A binder for the molybdopterin synthase sulfur carrier subunit of Betaproteobacteria faces a mixed chemical problem. The site combines aromatic rings on β-strands, loops with exposed backbone, and charges of both signs. Covering nonpolar surface is generally favorable, but a polar group stripped of water needs a new partner.

The target sequence is: MRVKLFYFAKVREALGVDREEIDLVSSIETVADLVDFLKSRGSAWQATFSELSSMRMAVNQEIVDDSHAIRANDEVAFFPPITGG

The starting design, a helical minibinder of 69 residues, is: SEYENIARKKGRILAKYALQELGYTKEELIEALEKAIKDGTAEEYNLDPDAAELQLEGVKDYVEELEAQ

Predicted starting complex, target first:
Amino acid sequence: MRVKLFYFAKVREALGVDREEIDLVSSIETVADLVDFLKSRGSAWQATFSELSSMRMAVNQEIVDDSHAIRANDEVAFFPPITGG
Amino acid sequence: SEYENIARKKGRILAKYALQELGYTKEELIEALEKAIKDGTAEEYNLDPDAAELQLEGVKDYVEELEAQ
């Protein structure tokens, strides 16, 4: 299935990727499965996503947790918690 | 353009997160983001520095939607 990924702020900076569109194998069913796949890409990905408890996610512009289902053509956003103020 | 649409979409997501999960008021959020852009600290609020003004427009659009309900 094909999905669109968006990386915000310091996540974008750490990975060097602003956005991308990728094809996922059908065994990837949830945000957690997607994160595991992204972590396998390399050491920068592993390090960035290993802080998952601080990572925030949205699917189709709705704030979700890592158990949320992923479907074809979903837009998935990854962003750190807001720390200002 | 697609660039502008994506930037506004990112702003909308940030607004939802800040208002729904972090307890910001609409006024506090806009004030904080405007200050962060002015001070060059936009990334502390998850704004992309190169698109922060467009992302703030997305935040303001979402706030206006809430006020119009």

All structures and changes in binding here come from computation, not experiment. Each trial mutates the parent, the best design so far.

Trial 1 changes Leu14 to Ile and Glu64 to Ala, and the result ranks higher than the start. In helix 1, either side chain at position 14 rests against target Phe8, while position 64 in helix 4 makes no lasting contact. The contacts offer no clear explanation, and neither mutation can take sole credit. Both carry forward.

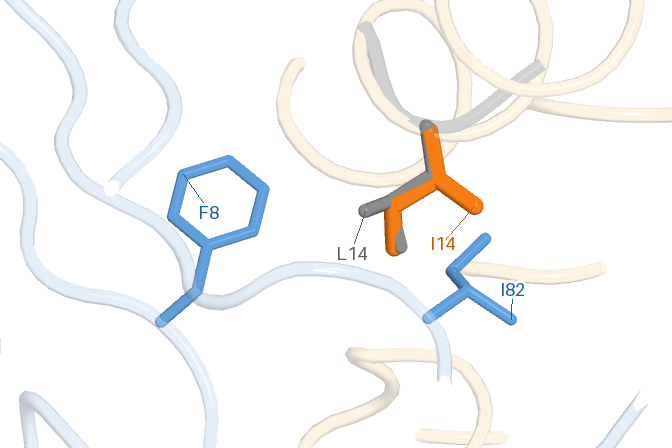
Leu14 to Ile near target Phe8 and Ile82, with the old side chain gray, the new one orange and target residues blue. Each close-up shows one of several predicted models, with close polar atoms joined by dashes; the text counts only contacts that most of the models share.

Trial 2, Glu2 to Leu with Lys10 to Phe, is predicted to weaken binding. In helix 1, Leu2 reaches target Arg19, and Phe10 lies against target Phe8 and Phe79. However, the lysine's hydrogen bond to the backbone of target Tyr7 disappears, and binder Ile13 and Ile14 lose touch with target Phe8.

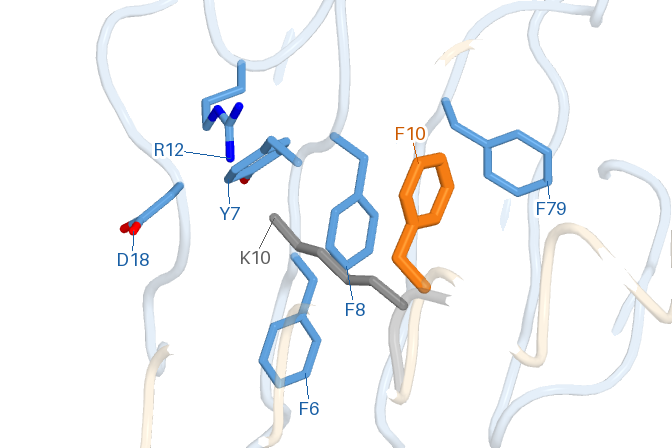
Lys10 to Phe among target residues including Tyr7, Phe8 and Phe79.

Trial 3 pairs Lys10 to Trp with Tyr45 to His and scores below the parent. Again a ring reaches both target phenylalanines at the expense of the backbone hydrogen bond. In helix 3, His45 also gives up the tyrosine's contacts with target Ile82 and Gly84, so either change could be responsible.

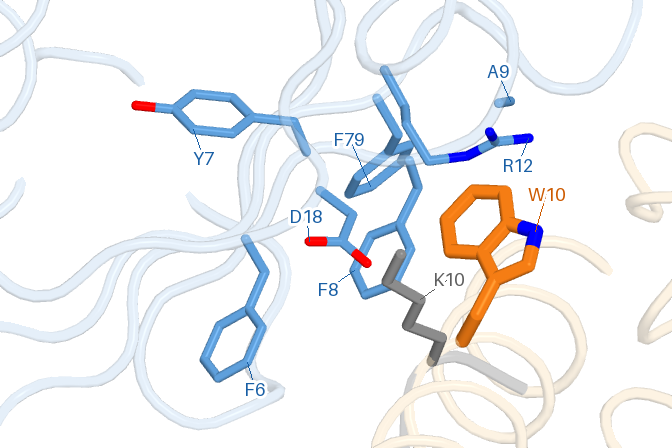
Lys10 to Trp among target residues including Tyr7, Phe8 and Phe79.

With Leu22 to Val and Glu43 to Ser, trial 4 ranks about level with the parent, which is retained. The shorter side chains only graze target Ile82 and Ala9, respectively. Serine also removes a negative charge near target Glu13, perhaps offsetting the lost packing.

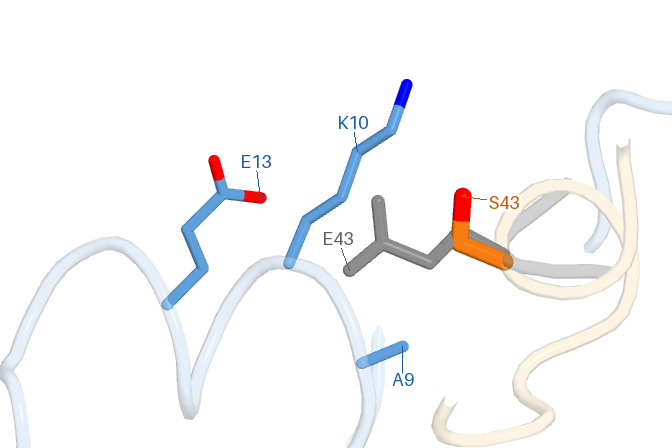
Glu43 to Ser beside target Ala9, Lys10 and Glu13.

Trial 5, Asp50 to Gln, is expected to give a weaker binder. This loop aspartate forms a salt bridge with target Arg12, which neutral glutamine hardly reaches. With no other mutation involved, the lost charge pair is the likely cause.

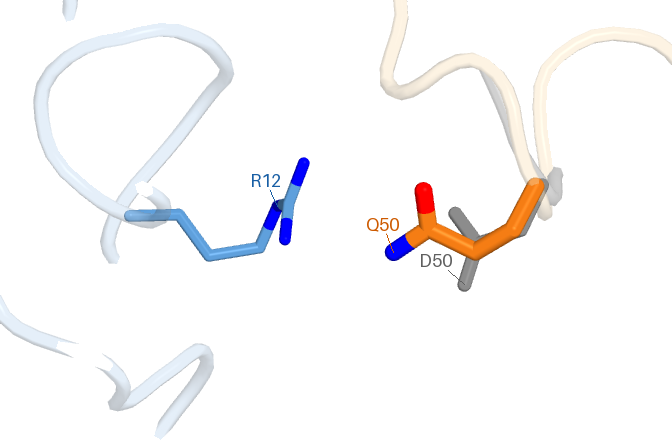
Asp50 to Gln beside target Arg12.

Trial 6 combines Tyr17 to Trp with Asn46 to Leu and ranks far lower. In the parent, Tyr17 of helix 1 nestles among target Arg56, Ile63, Phe79, Pro81 and Ile82, while loop residue Asn46 hydrogen-bonds to the backbone of target Pro80. The mutant cannot be placed reliably on the target, so crowding by the new side chains is only a guess.

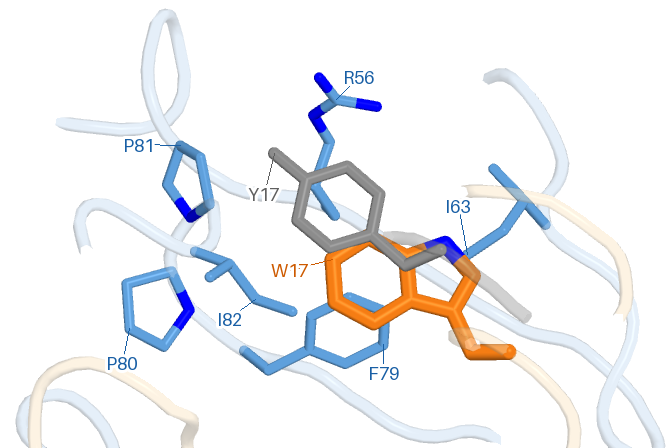
Tyr17 to Trp with target Arg56, Ile63 and Phe79 through Ile82.

In trial 7, Ile14 to Leu and Tyr17 to Ile give a design predicted to bind worse. Leu14 still meets target Phe8, but Ile17 keeps only target Ile63 and Phe79 from the tyrosine's neighbors. The ring's broad reach probably matters, although the reversion at position 14 may contribute.

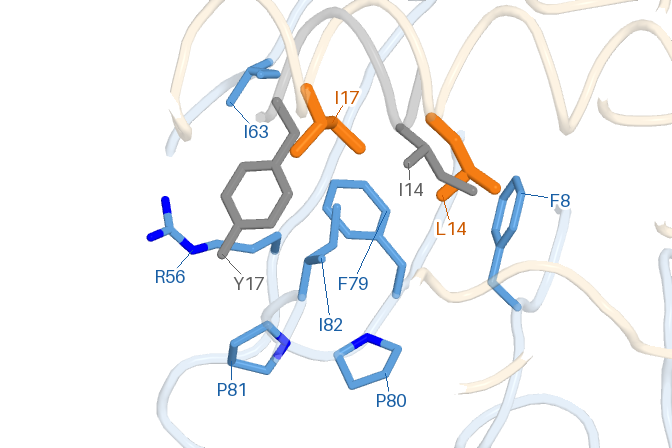
Tyr17 to Ile and Ile14 to Leu among target residues including Phe8, Ile63 and Phe79.

Trial 8, Ile6 to Met with Leu22 to Phe, scores below the parent. Both helix 1 positions keep their partners: target Phe6 and Arg19 for the first, target Ile82 for the second. The contacts leave the decline unexplained.

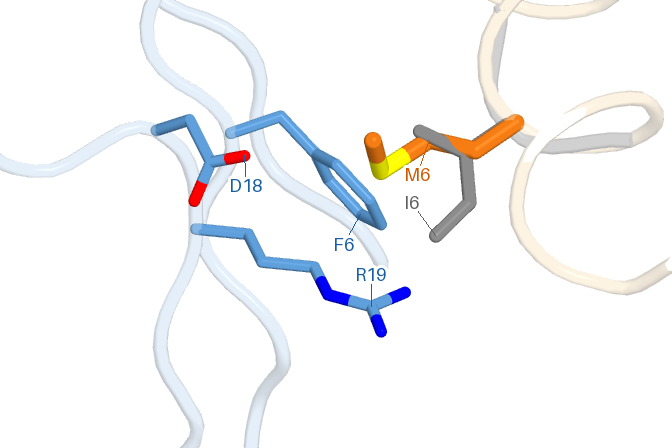
Ile6 to Met beside target Phe6, Asp18 and Arg19.

Trial 9 changes Glu21 to Ala and is predicted to weaken binding greatly. The helix 1 glutamate forms a salt bridge with target Arg56, whereas alanine makes no lasting contact. Binder Tyr17 gains a hydrogen bond to that arginine, apparently too little to compensate.

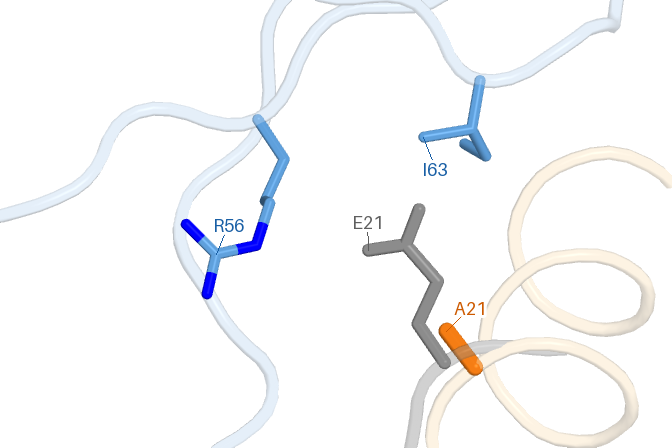
Glu21 to Ala beside target Arg56 and Ile63.

Trial 10, Lys10 to Asn with Asp48 to Tyr, scores far below the parent. Loop residue Asp48 ordinarily pairs with target Arg12 and hydrogen-bonds to the backbone of target Ala9, much as binder Lys10 does with target Tyr7. No dependable binding geometry emerges, plausibly because both polar anchors are replaced at once.

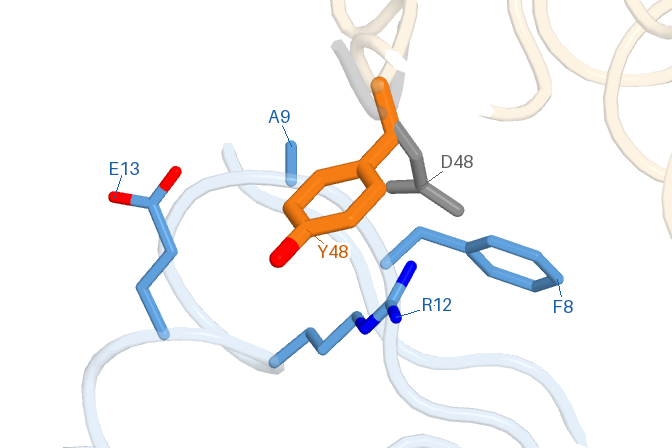
Asp48 to Tyr with target Phe8, Ala9, Arg12 and Glu13.

Trial 11 mutates Glu21 to Leu and ranks lower. Leucine merely brushes target Ile63 and cannot pair with target Arg56. Both replacements for Glu21 remove its charge, and leucine's extra bulk may explain why it suffers less than alanine.

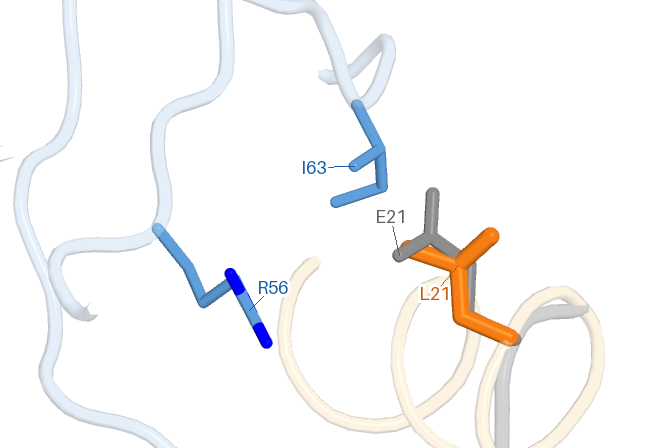
Glu21 to Leu beside target Arg56 and Ile63.

Trial 12, Asn46 to Ala, is expected to yield a much stronger binder and becomes the parent. Alanine stays against target Phe79 and Pro80 without the backbone hydrogen bond, and binder Ile14 now reaches Phe79 too. A smaller residue may let the surfaces settle together without the cost of burying an amide. Target Arg56 also trades its salt bridge with binder Glu21 for a hydrogen bond with binder Tyr17, so that bridge may not be the glutamate's whole contribution.

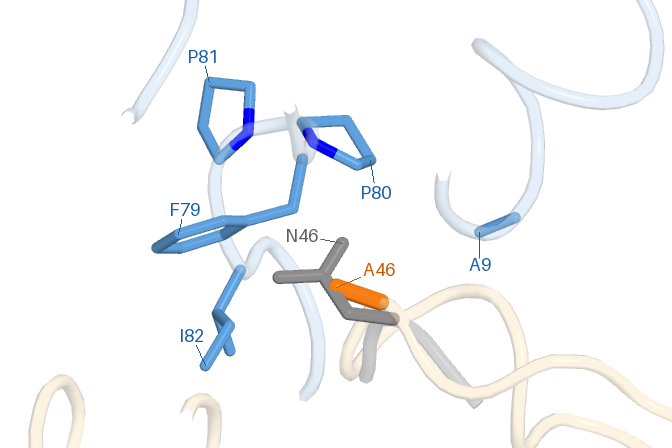
Asn46 to Ala with target Ala9 and Phe79 through Ile82.

With Lys16 to Tyr, trial 13 is predicted to bind worse. The helix 1 lysine pairs with target Glu62 and hydrogen-bonds to the backbone of target Gln61. Tyrosine instead leans on target Glu62 and Ile63, and binder Ile13 loses target Phe79. Packing seems a poor substitute for these polar bonds.

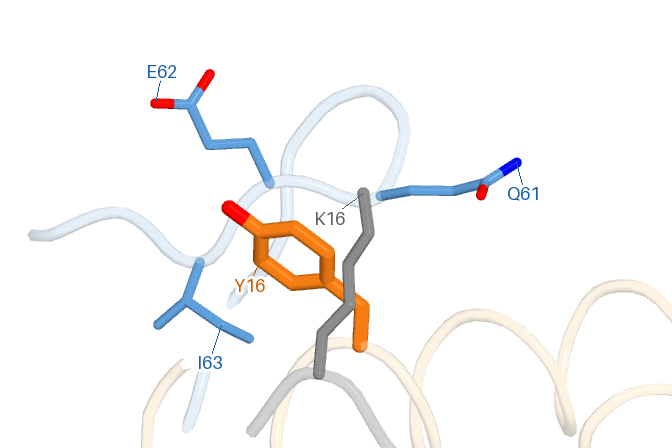
Lys16 to Tyr beside target Gln61, Glu62 and Ile63.

Trial 14 joins Glu43 to Ile with Asp48 to Trp and ranks far lower. In the parent, these acids hydrogen-bond to the target backbone at Lys10 and Ala9, respectively, and Asp48 pairs with target Arg12. The mutant's placement is uncertain. Suspicion falls on Asp48, also replaced in trial 10, though neither trial isolates it.

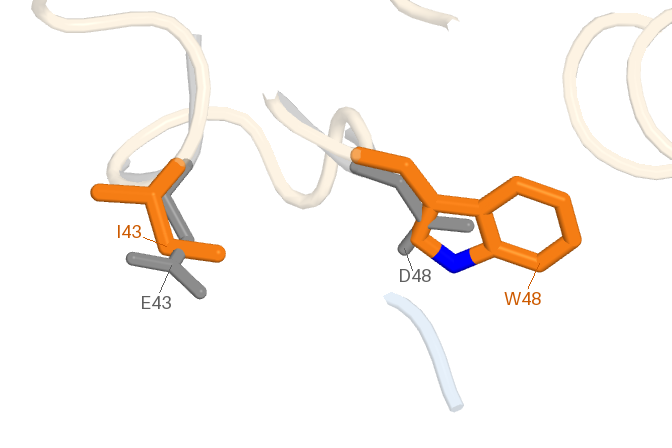
Asp48 to Trp and Glu43 to Ile, with the old binder overlaid on the new pose and no target residue near enough to draw.

Trial 15, Arg12 to Tyr with Tyr24 to Phe, leaves predicted binding about unchanged and is not kept. Binder position 12, in helix 1, exchanges a hydrogen bond to target Gln61 for packing against it. Loop position 24 loses only glancing contacts with target Ile82 and Gly84.

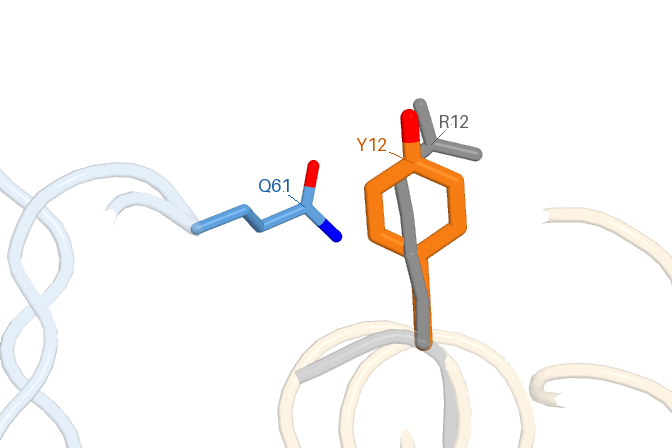
Binder Arg12 to Tyr beside target Gln61.

Trial 16 changes Glu43 to Met and scores about even with the parent, which stays. Methionine lies along target Ala9, Lys10 and Glu13, losing a backbone hydrogen bond but also a likely repulsion from Glu13. This tolerance adds to the case that Asp48 is the sensitive position in trial 14.

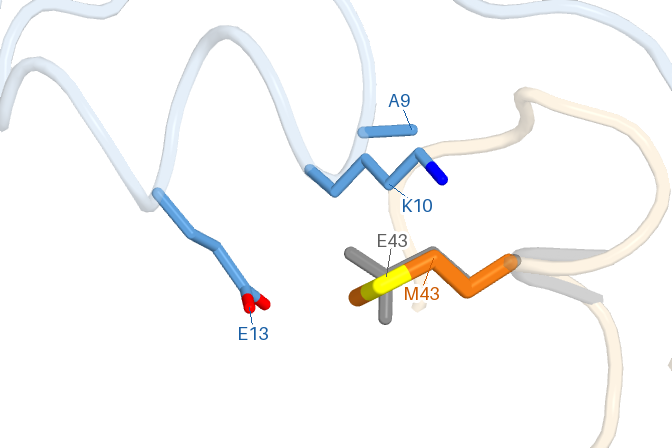
Glu43 to Met beside target Ala9, Lys10 and Glu13.

Trial 17, Tyr3 to Glu with Leu22 to Val, is predicted to strengthen binding, and both are kept. Early in helix 1, where tyrosine has no lasting contact, Glu3 takes over from binder Glu2 in a salt bridge to target Arg19, despite nearby target Asp18. Val22 scarcely meets target Ile82, but binder Tyr17 gains a hydrogen bond to that residue's backbone, and binder Glu21 again pairs with target Arg56. Val22 also appears in the level-ranking trial 4, which hints at a role for Glu3, but neither is tested alone.

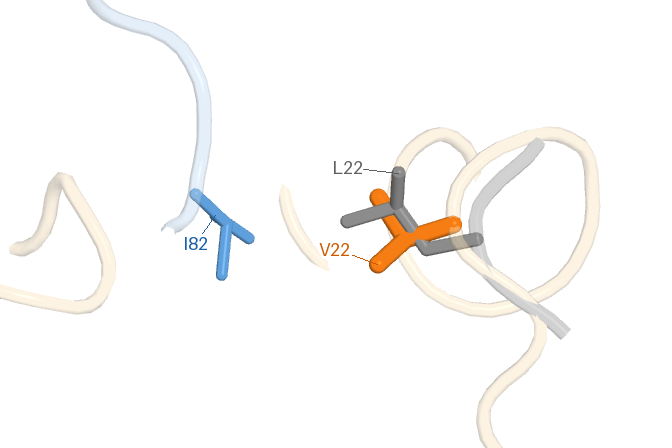
Leu22 to Val beside target Ile82.

The best design overall carries Tyr3 to Glu, Leu14 to Ile, Leu22 to Val, Asn46 to Ala and Glu64 to Ala. It ranks far higher than the start, and its interface is predicted with confidence.

Its sequence is: SEEENIARKKGRIIAKYALQEVGYTKEELIEALEKAIKDGTAEEYALDPDAAELQLEGVKDYVAELEAQ

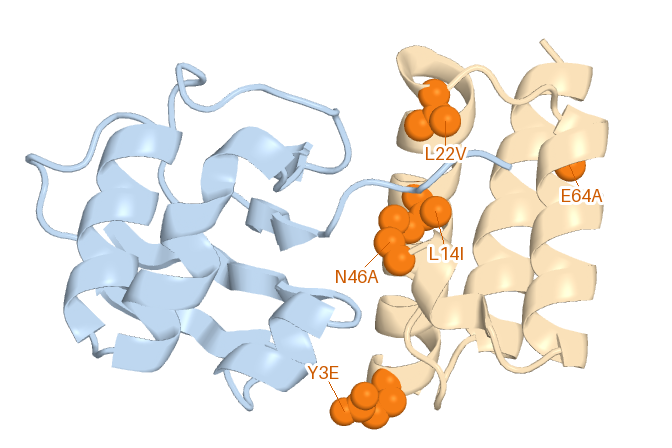
The final complex, with the target pale blue, the binder pale orange and side chains that differ from the start as orange spheres.

The predictions favor a nonpolar center, with binder Ile13 and Ile14 covering target Phe8 and Phe79, Tyr17 reaching across to target Arg56 and Ile82, and a small Ala46 against target Pro80. Around it they favor complementary charges: acids at binder position 21 for target Arg56, at 48 and 50 for target Arg12, and possibly at 3 for target Arg19. Lysines at binder positions 10 and 16 supply both backbone hydrogen bonds and salt bridges, the latter to target Asp18 and Glu62. Binder positions 12, 24 and 43 appear more forgiving. The changes to avoid are neutralizing the acids that face target arginines and trading the polar anchors at 10, 16 and 48 for aromatic bulk.